# Reading the interface of a minibinder for a bacterial DUF3794 protein

The target is a bacterial protein containing DUF3794, a domain of unknown function. The sequence used here may cover only one domain of it.

Target sequence: MKCEPKTPKEILGAEKVIFAFGSWPCFHDAEVISFSAERELPVRKGATTARLAVHVREYETVGEGTVDYDIKETKSVLIRFLFTGACDFEISDFNLQNVIDSIEISQVDADEPANLKVDIEPIWGFGGSLRCEVIEIESVEVLPIECV

The starting design is a 65-residue minibinder with three helices.

Starting binder: SPNMEKMTSGQLQVEIMDLYKNGKLKDPKIKQLALDAVDIVKERYKKKPEDQEDLDFIKQIVKNA

In silico complex, binder last:
């Protein structure tokens, strides 16, 4: 099944990702590299931030269904998300390897300031959800293509 | 290679096609490692039919090498 995602309206700085890929990427088969959450001091004024680093690869196939079939990696990109005003974490299974099926962002119809919901559906390893006030692309880093 | 079983579906397909093109899958030890890795990775993608189809194709390449 081909994945043709639309750029989420909710993400500030999404153009940085689009610049690297030409369009908003499919996160299927992406890997979680890191996840963190921090509460600022002093506690009375502190907000919670969370960060997610995701390694996204793209591939090209040639000769499908023929003796000349081949597949090669064409892009390798590290995307860092910043979540501000984060709460209601339901996060589990950070492991030796963490592979994403999808990242879904939706708006929660609630009376609370953190009205964005981030759902990370795993294939295996790290997954779960959080809510936040702001979602932002903190950085995008194009990486060399590695020989496996 | 000892890392094949820790690969994602796309990474494994790339690795196996490289082994195939370099004639390495004719070595029975490498062939068996590749077959085992495909089975391990397929189990992780058990709910993903497109990946199952891709990995089944790759497994046939290994078997017929």
């Amino acid at each position: 099944m081909k994945c043709e995602p639309k750029t989420p309206k909710e993400i500030l700085g999404a153009e940085k990702v689009i610049f690297a890929f030409g369009s908003w990427p499919c996160f299927h088969d992406a890997e979680v590299i890191s996840f963190s959450a921090e509460r600022e001091l002093p506690v009375r004024k502190g907000a919670t931030t969370a960060r997610l680093a995701v390694h996204v690869r793209e591939y090209e196939t040639v000769g499908e269904g023929t003796v000349d079939y081949d597949i090669k990696e064409t892009k390798s990109v590290l995307i860092r998300f910043l979540f501000t005003g984060a709460c209601d974490f339901e996060i589990s299974d950070f492991n030796l390897q963490n592979v994403i099926d999808s990242i879904e962002i939706s708006q929660v119809d609630a009376d609370e300031p953190a009205n964005l919901k981030v759902d990370i559906e795993p294939i295996w390893g790290f997954g779960g959800s959080l809510r936040c006030e702001v979602i932002e692309i903190e950085s995008v880093e194009v990486l060399p293509i590695e020989c496996v | 290679s000892p890392n094949m079983e820790k690969m994602t579906s796309g990474q494994l397909q790339v690795e196996i096609m490289d082994l195939y093109k370099n004639g390495k899958l004719k070595d029975p030890k490498i062939k068996q490692l590749a077959l085992d890795a495909v089975d391990i990775v397929k189990e992780r993608y058990k709910k993903k039919p497109e990946d199952q189809e891709d990995l089944d194709f790759i497994k046939q390449i290994v078997k017929n090498a």

The site spans target strands carrying Asp29, Glu31, Tyr59, Ile71, Val99, Asp101 and Trp124, along with loops carrying His28, Tyr69 and Gln97. All structures and binding effects described here come from computation, not experiment.

Each mutant carries several replacements in the binder and is compared with the parent sequence, meaning the best design up to that point.

## 1. D18Q + F57I

D18Q + F57I performs about the same as the starting design in silico. In the binder's first helix, Gln18 reaches target Val148, where the aspartate had no stable contact. In the third helix, Ile57 lies against target Tyr69 as the phenylalanine did, and binder Ile61 joins it. An aromatic ring seems dispensable at 57, but neither replacement is kept.

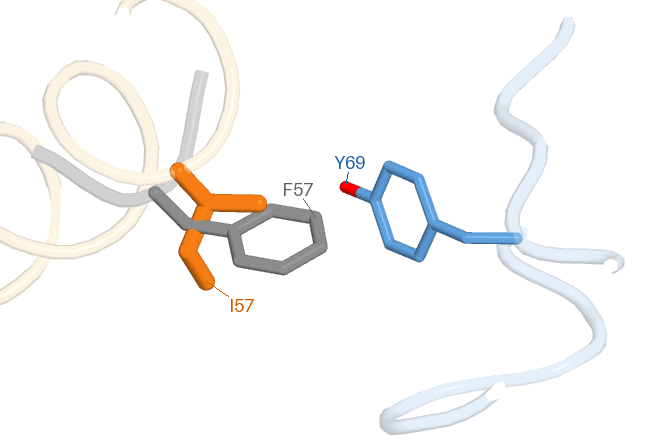
F57I beside target Tyr69, with the old side chain in gray, the new one in orange and the target in blue. Each close-up shows one of several predicted models, with close polar atoms joined by dashes; the text follows the consensus of the predictions, so the two can differ.

## 2. Q11N + K48R

Q11N + K48R is computed to be unfavorable. The shorter Asn11, in the first helix, adds hydrogen bonds to target Arg57 and Tyr59. In the loop before the third helix, Arg48 preserves the salt bridge to target Asp101 but leaves target His28. Binder Thr8 also loses its hydrogen bond to target Asp29. Extra hydrogen bonds do not guarantee a better design, and the parent sequence stays.

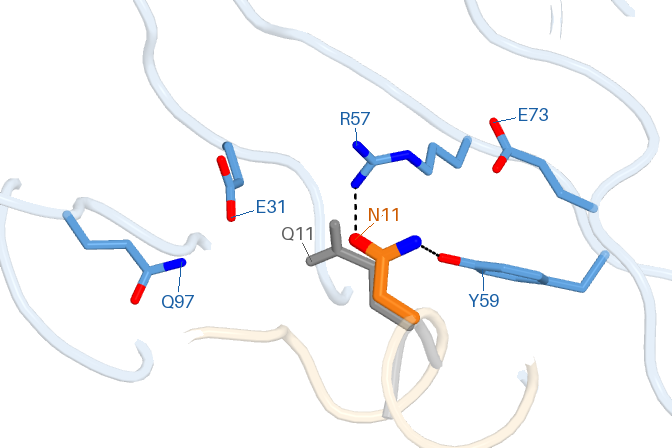
Q11N among target Glu31, Arg57, Tyr59 and Glu73.

## 3. K6Q + T8M + V14W

This mutant underperforms badly in silico, with no reliable binding pose. In the parent sequence, Lys6 makes a backbone hydrogen bond to target Gln97, Thr8 rests on target Glu31 and Val99, and Val14 sits against target Tyr59, Ile71 and Lys72. Methionine and tryptophan may be too bulky for these spots, though no single replacement can be blamed.

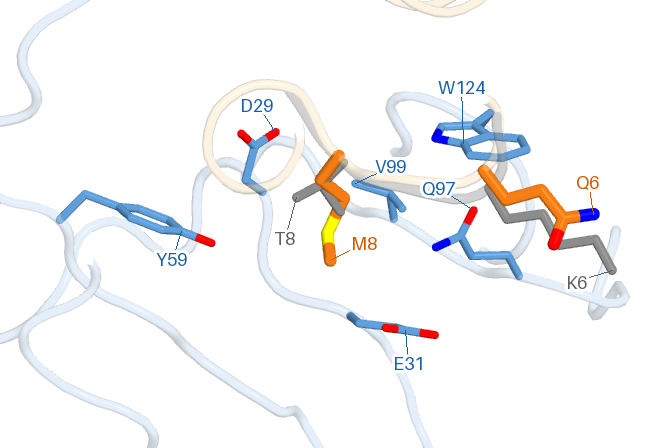
T8M and K6Q near target Asp29, Glu31, Gln97 and Val99.

## 4. T8S + Q13N + K48R

T8S + Q13N + K48R underperforms the parent sequence in silico. Lacking threonine's methyl group, Ser8 still touches target Val99 but loses Glu31 and the hydrogen bond to Asp29. Binder Asn13 stays on target Ile71 and gains a hydrogen bond to Tyr69. Arg48 trades target His28 for Ile123. Thinner packing at 8 or the arginine could account for the decline.

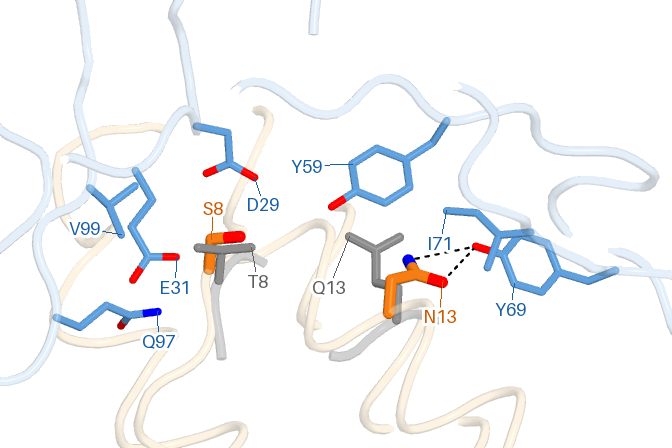
T8S and Q13N with target Glu31, Tyr69, Ile71 and Val99.

## 5. G10S + K48E

The computed effect of G10S + K48E is roughly neutral, so the parent sequence stands. Near the start of the first helix, Ser10 keeps glycine's backbone hydrogen bond to target Asp29, adds another through its side chain and touches target Tyr59. Glu48 replaces the salt bridge to target Asp101 with a repulsive pairing. Either that bridge is worth little or the serine makes up for it.

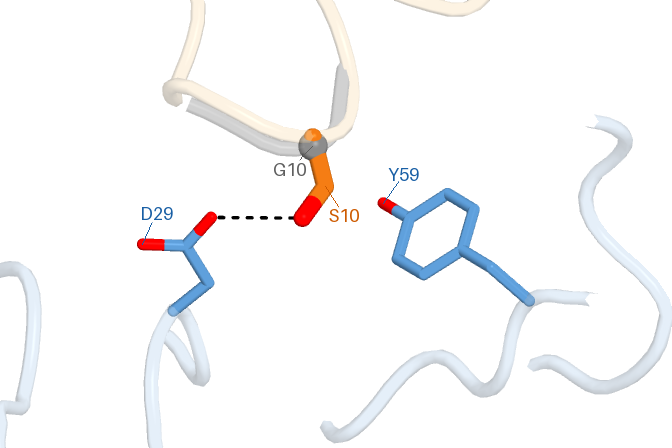
G10S next to target Asp29 and Tyr59.

## 6. Q13K + M17E

Q13K + M17E is computed to be strongly unfavorable, and the model cannot place the binder with confidence. In the parent sequence, both first-helix residues lie on target Ile71, and Met17 also covers Tyr69. Charged groups are costly to strip of water, so they probably suit this nonpolar patch poorly. Glu17 might also be repelled by target Asp70.

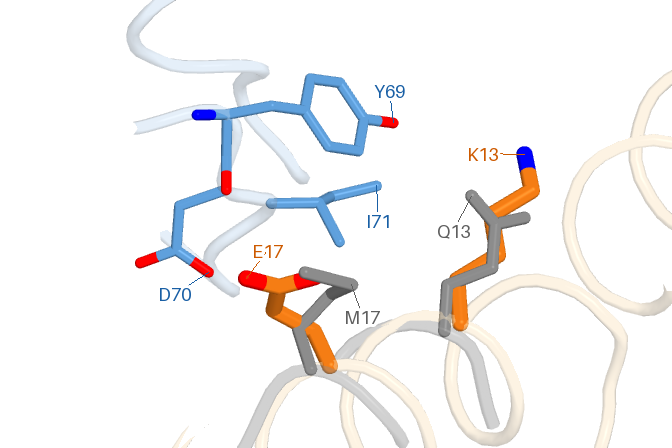
M17E and Q13K by target Tyr69, Asp70 and Ile71.

## 7. E15D + D51I + F57L

Here the mutant underperforms by a wide margin in silico. Binder Asp15 only grazes target Val148, as the glutamate did, and Leu57 keeps target Tyr69 while adding Gly65. The clearest loss is in the third helix, where Asp51 hydrogen-bonded to target His28 and Ile51 scarcely reaches it. That bond may matter more than relieving the repulsion from target Asp29, although D51I is not tested alone.

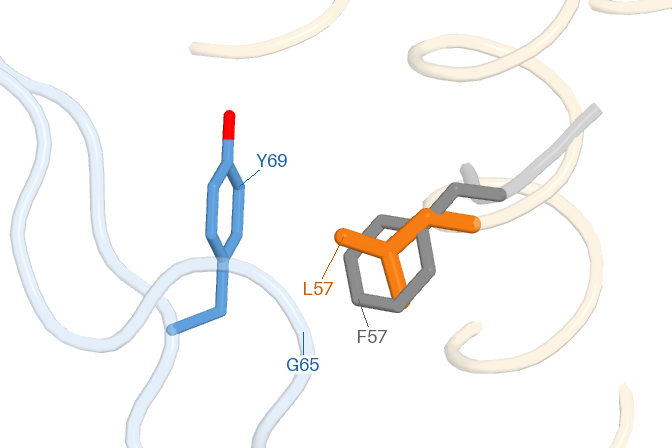
F57L alongside target Gly65 and Tyr69.

## 8. M7L + G10Q + R44V

M7L + G10Q + R44V comes out level with the parent sequence in silico and is set aside. Binder Leu7 is as peripheral as the methionine was. Gln10 retains the backbone bond to target Asp29 and leans on Tyr59, while binder Gln11 loses its backbone bond to that tyrosine. In the second helix, Val44 contacts target Trp124 as arginine did, suggesting that positive charge is unnecessary there.

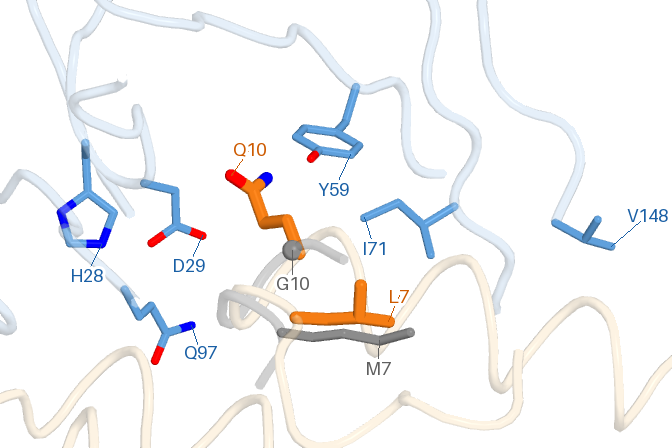
G10Q and M7L with target Asp29, Tyr59 and Gln97.

## 9. T8P + E15M + R44A

T8P + E15M + R44A is computed to be favorable and becomes the parent sequence. Pro8 gives up the hydrogen bond to target Asp29 but still fits against Glu31 and Val99, and its rigid ring may steady the entry into the first helix. Met15 has no lasting target contact, while even the small Ala44 reaches target Trp124. Binder Lys6 now also meets Trp124, and binder Tyr45 meets target His28. The three replacements share the credit.

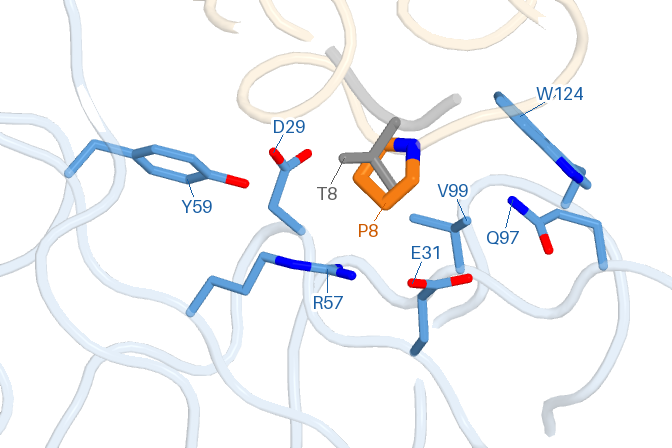
T8P amid target Asp29, Glu31 and Val99.

## 10. K6R + S9E

K6R + S9E makes little computed difference and is not carried forward. Binder Arg6 holds the backbone bond to target Gln97 and the contact with Trp124. Glu9 holds the backbone bond to target Asp29, despite bringing a like charge close. Main-chain hydrogen bonds can survive a change of side chain, which may explain the tolerance.

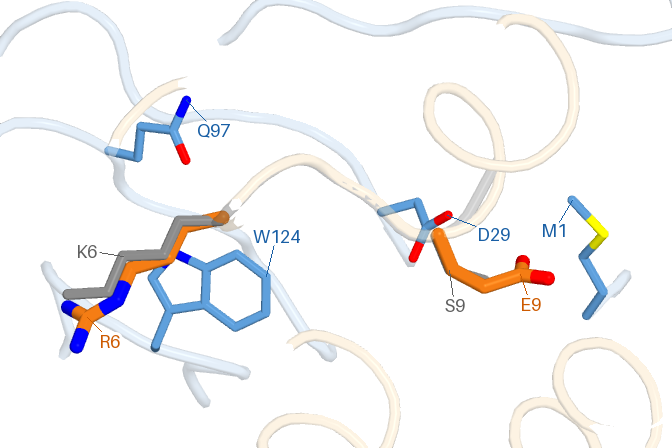
K6R and S9E near target Asp29, Gln97 and Trp124.

## 11. P8L + K21R

P8L + K21R underperforms severely in silico, leaving no trustworthy pose. In the parent sequence, Pro8 sits on target Glu31 and Val99, and Lys21 in the first helix forms a salt bridge with target Asp70. Arginine could in principle keep that bridge. Suspicion therefore falls more on leucine, which is larger than proline and lacks its backbone constraint.

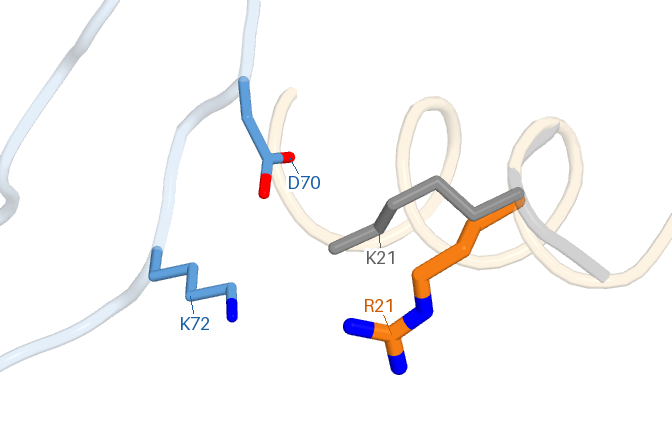
K21R laid onto the parent sequence's pose, with target Asp70 and Lys72.

## 12. K6R + Y45F

In silico, K6R + Y45F neither gains nor loses appreciably, and the parent sequence remains. Without its hydroxyl, Phe45 in the second helix cannot hydrogen-bond to target Asp29. It also leaves Trp124, but still lies against His28, Asp29 and Ile123. Binder Arg6 stays on target Trp124, this time without the backbone bond to Gln97. The ring at 45 appears to matter more than the hydroxyl.

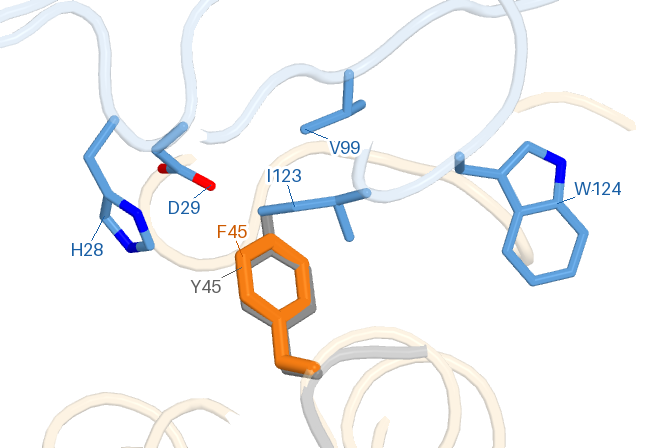
Y45F surrounded by target His28, Asp29, Ile123 and Trp124.

## 13. K48Y + F57I

K48Y + F57I outperforms the parent sequence in silico, and both replacements are kept. Tyr48 sacrifices the salt bridge to target Asp101, but its broad ring spans His28, Asp101 and Ile123. Ile57 touches target Gly65 and Tyr69, just as phenylalanine did. Since F57I was part of the neutral first mutant, the tyrosine is the likelier source of the gain, perhaps by covering more surface with a less flexible side chain.

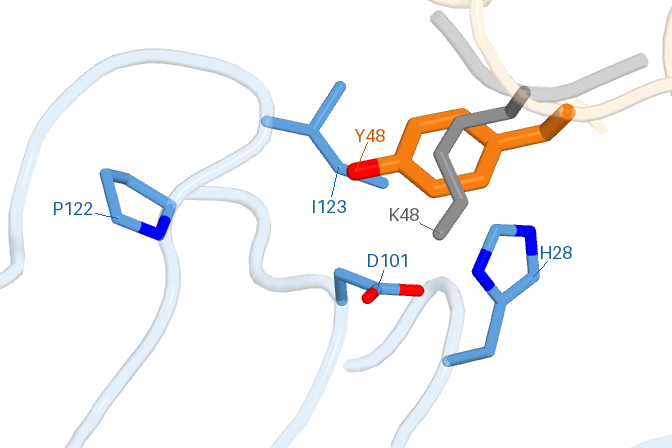
K48Y against target His28, Asp101, Pro122 and Ile123.

## 14. P8S + S9K + E50D

The computed effect of P8S + S9K + E50D is unfavorable. As before, Ser8 keeps target Val99 and loses Glu31. Lys9 maintains the backbone bond to target Asp29 without adding a salt bridge. In the third helix, the shorter Asp50 exchanges a salt bridge with target Lys2 for a hydrogen bond to its backbone. Both mutants with Ser8 fall behind, hinting that it fills the position too poorly.

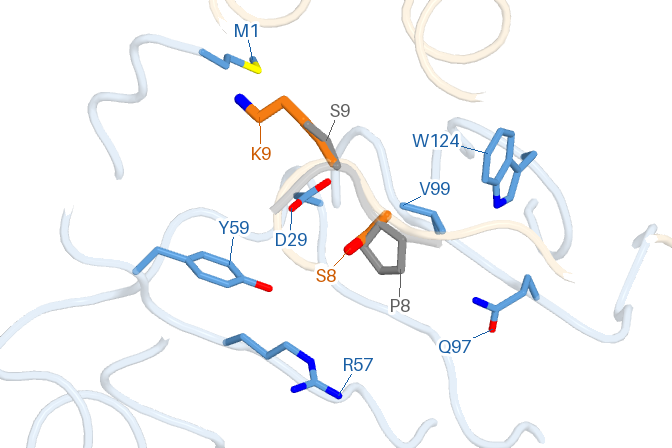
P8S and S9K with target Asp29, Gln97 and Val99.

## 15. M7F + I58L

M7F + I58L also underperforms in silico. Phe7, in the binder's opening loop, only brushes target Trp124, so the added ring buys little. In the third helix, Ile58 rested on target Tyr69, whereas Leu58 finds no consistent contact. The two residues are isomers, so if this loss drives the result, it reflects shape more than hydrophobicity.

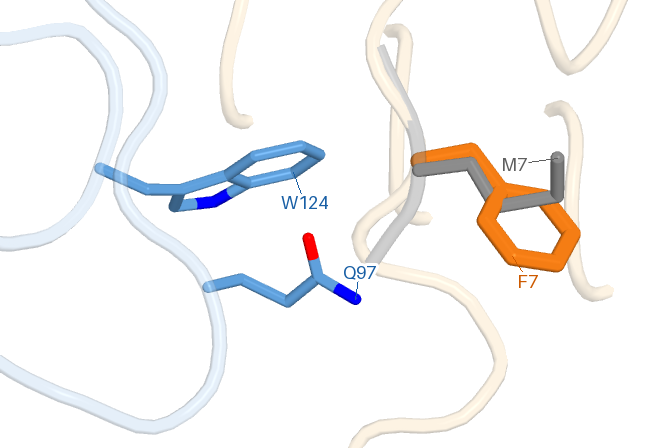
M7F near target Gln97 and Trp124.

## 16. K6L + E50K

K6L + E50K is computed to be favorable, making it the new parent sequence. Leu6 offers target Trp124 a fully nonpolar side chain and restores the backbone bond to Gln97, which the previous parent sequence lacked. The charge reversal at 50 switches partners, leaving target Met1 and Lys2 for a salt bridge with target Glu64. Either change, or both, could supply the improvement.

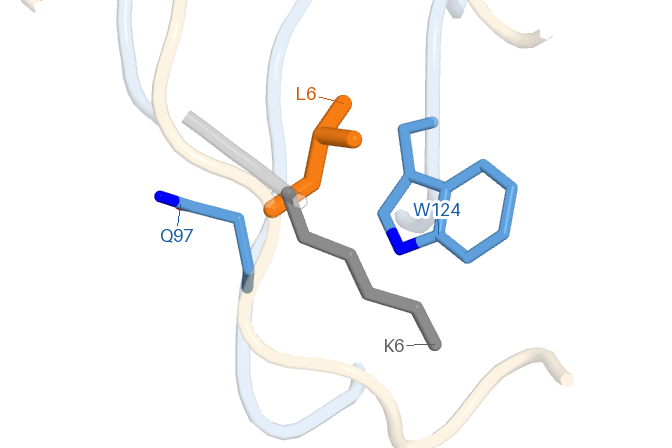
K6L beside target Gln97 and Trp124.

## 17. D18Q + K24E + I40V

D18Q + K24E + I40V matches the parent sequence in silico, more or less, and is not adopted. Binder Gln18 touches target Val148, as Asp18 does in this background. Loop position 24 and second-helix position 40 make no persistent target contact before or after, consistent with the flat result.

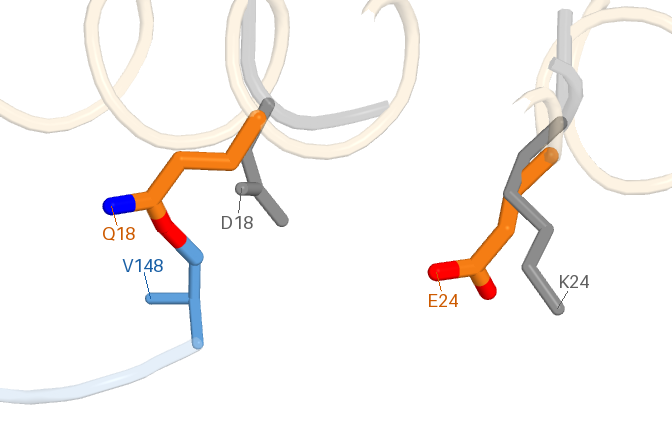
D18Q and K24E, with target Val148.

## 18. P8H + K47N

P8H + K47N is computed to be highly unfavorable. Binder His8 contacts target Asp29, Glu31 and Val99 and hydrogen-bonds to Glu31. Loop position 47 stays clear of the target with either residue, while binder Asp18 loses target Val148. These contacts do not explain so large a drop. Histidine's bulk or the loss of proline's rigidity may be responsible.

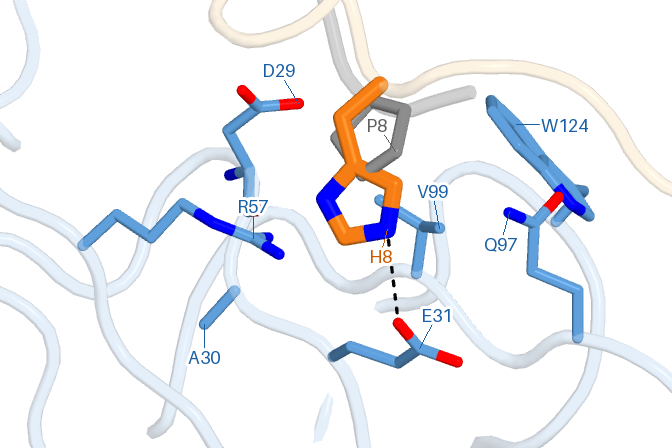
P8H among target Asp29, Glu31, Gln97 and Val99.

## What this target wants from a binder

The best design overall is mutant 16, which carries K6L + T8P + E15M + R44A + K48Y + E50K + F57I. It far outperforms the starting design in silico, and its interface is predicted with confidence.

Final binder: SPNMELMPSGQLQVMIMDLYKNGKLKDPKIKQLALDAVDIVKEAYKKYPKDQEDLDIIKQIVKNA

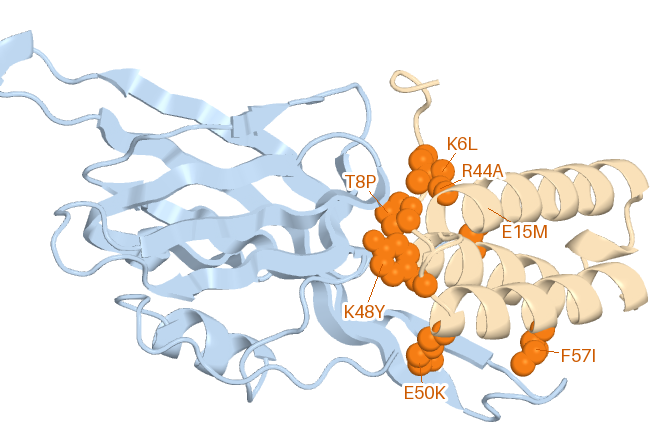
The final complex, with the target in pale blue, the binder in pale orange and side chains that differ from the start as orange spheres.

The predictions favor a binder whose backbone hydrogen-bonds to target Gln97 from position 6 and to target Asp29 from positions 9 and 10. Between them, position 8 does best with a compact residue, proline or threonine, against target Glu31 and Val99. Every mutant with methionine, leucine, histidine or serine there fares worse, though always alongside other replacements.

Nonpolar packing carries much of the remaining modelled interface. Binder Leu6 and Ala44 meet target Trp124, aromatic rings at 45 and 48 cover target His28 and Ile123, Val14 sits on target Tyr59 and Ile71, and isoleucines at 57 and 58 lie on target Tyr69. The polar contacts worth keeping are binder Asp51 with target His28, Lys21 with target Asp70, and Lys50 with target Glu64.

The predictions argue against charging positions 13 and 17 together, and more tentatively against bulk at 14, arginine at 48 and a hydrophobic residue at 51. At this site, a close fit appears to count for more than an added hydrogen bond or salt bridge.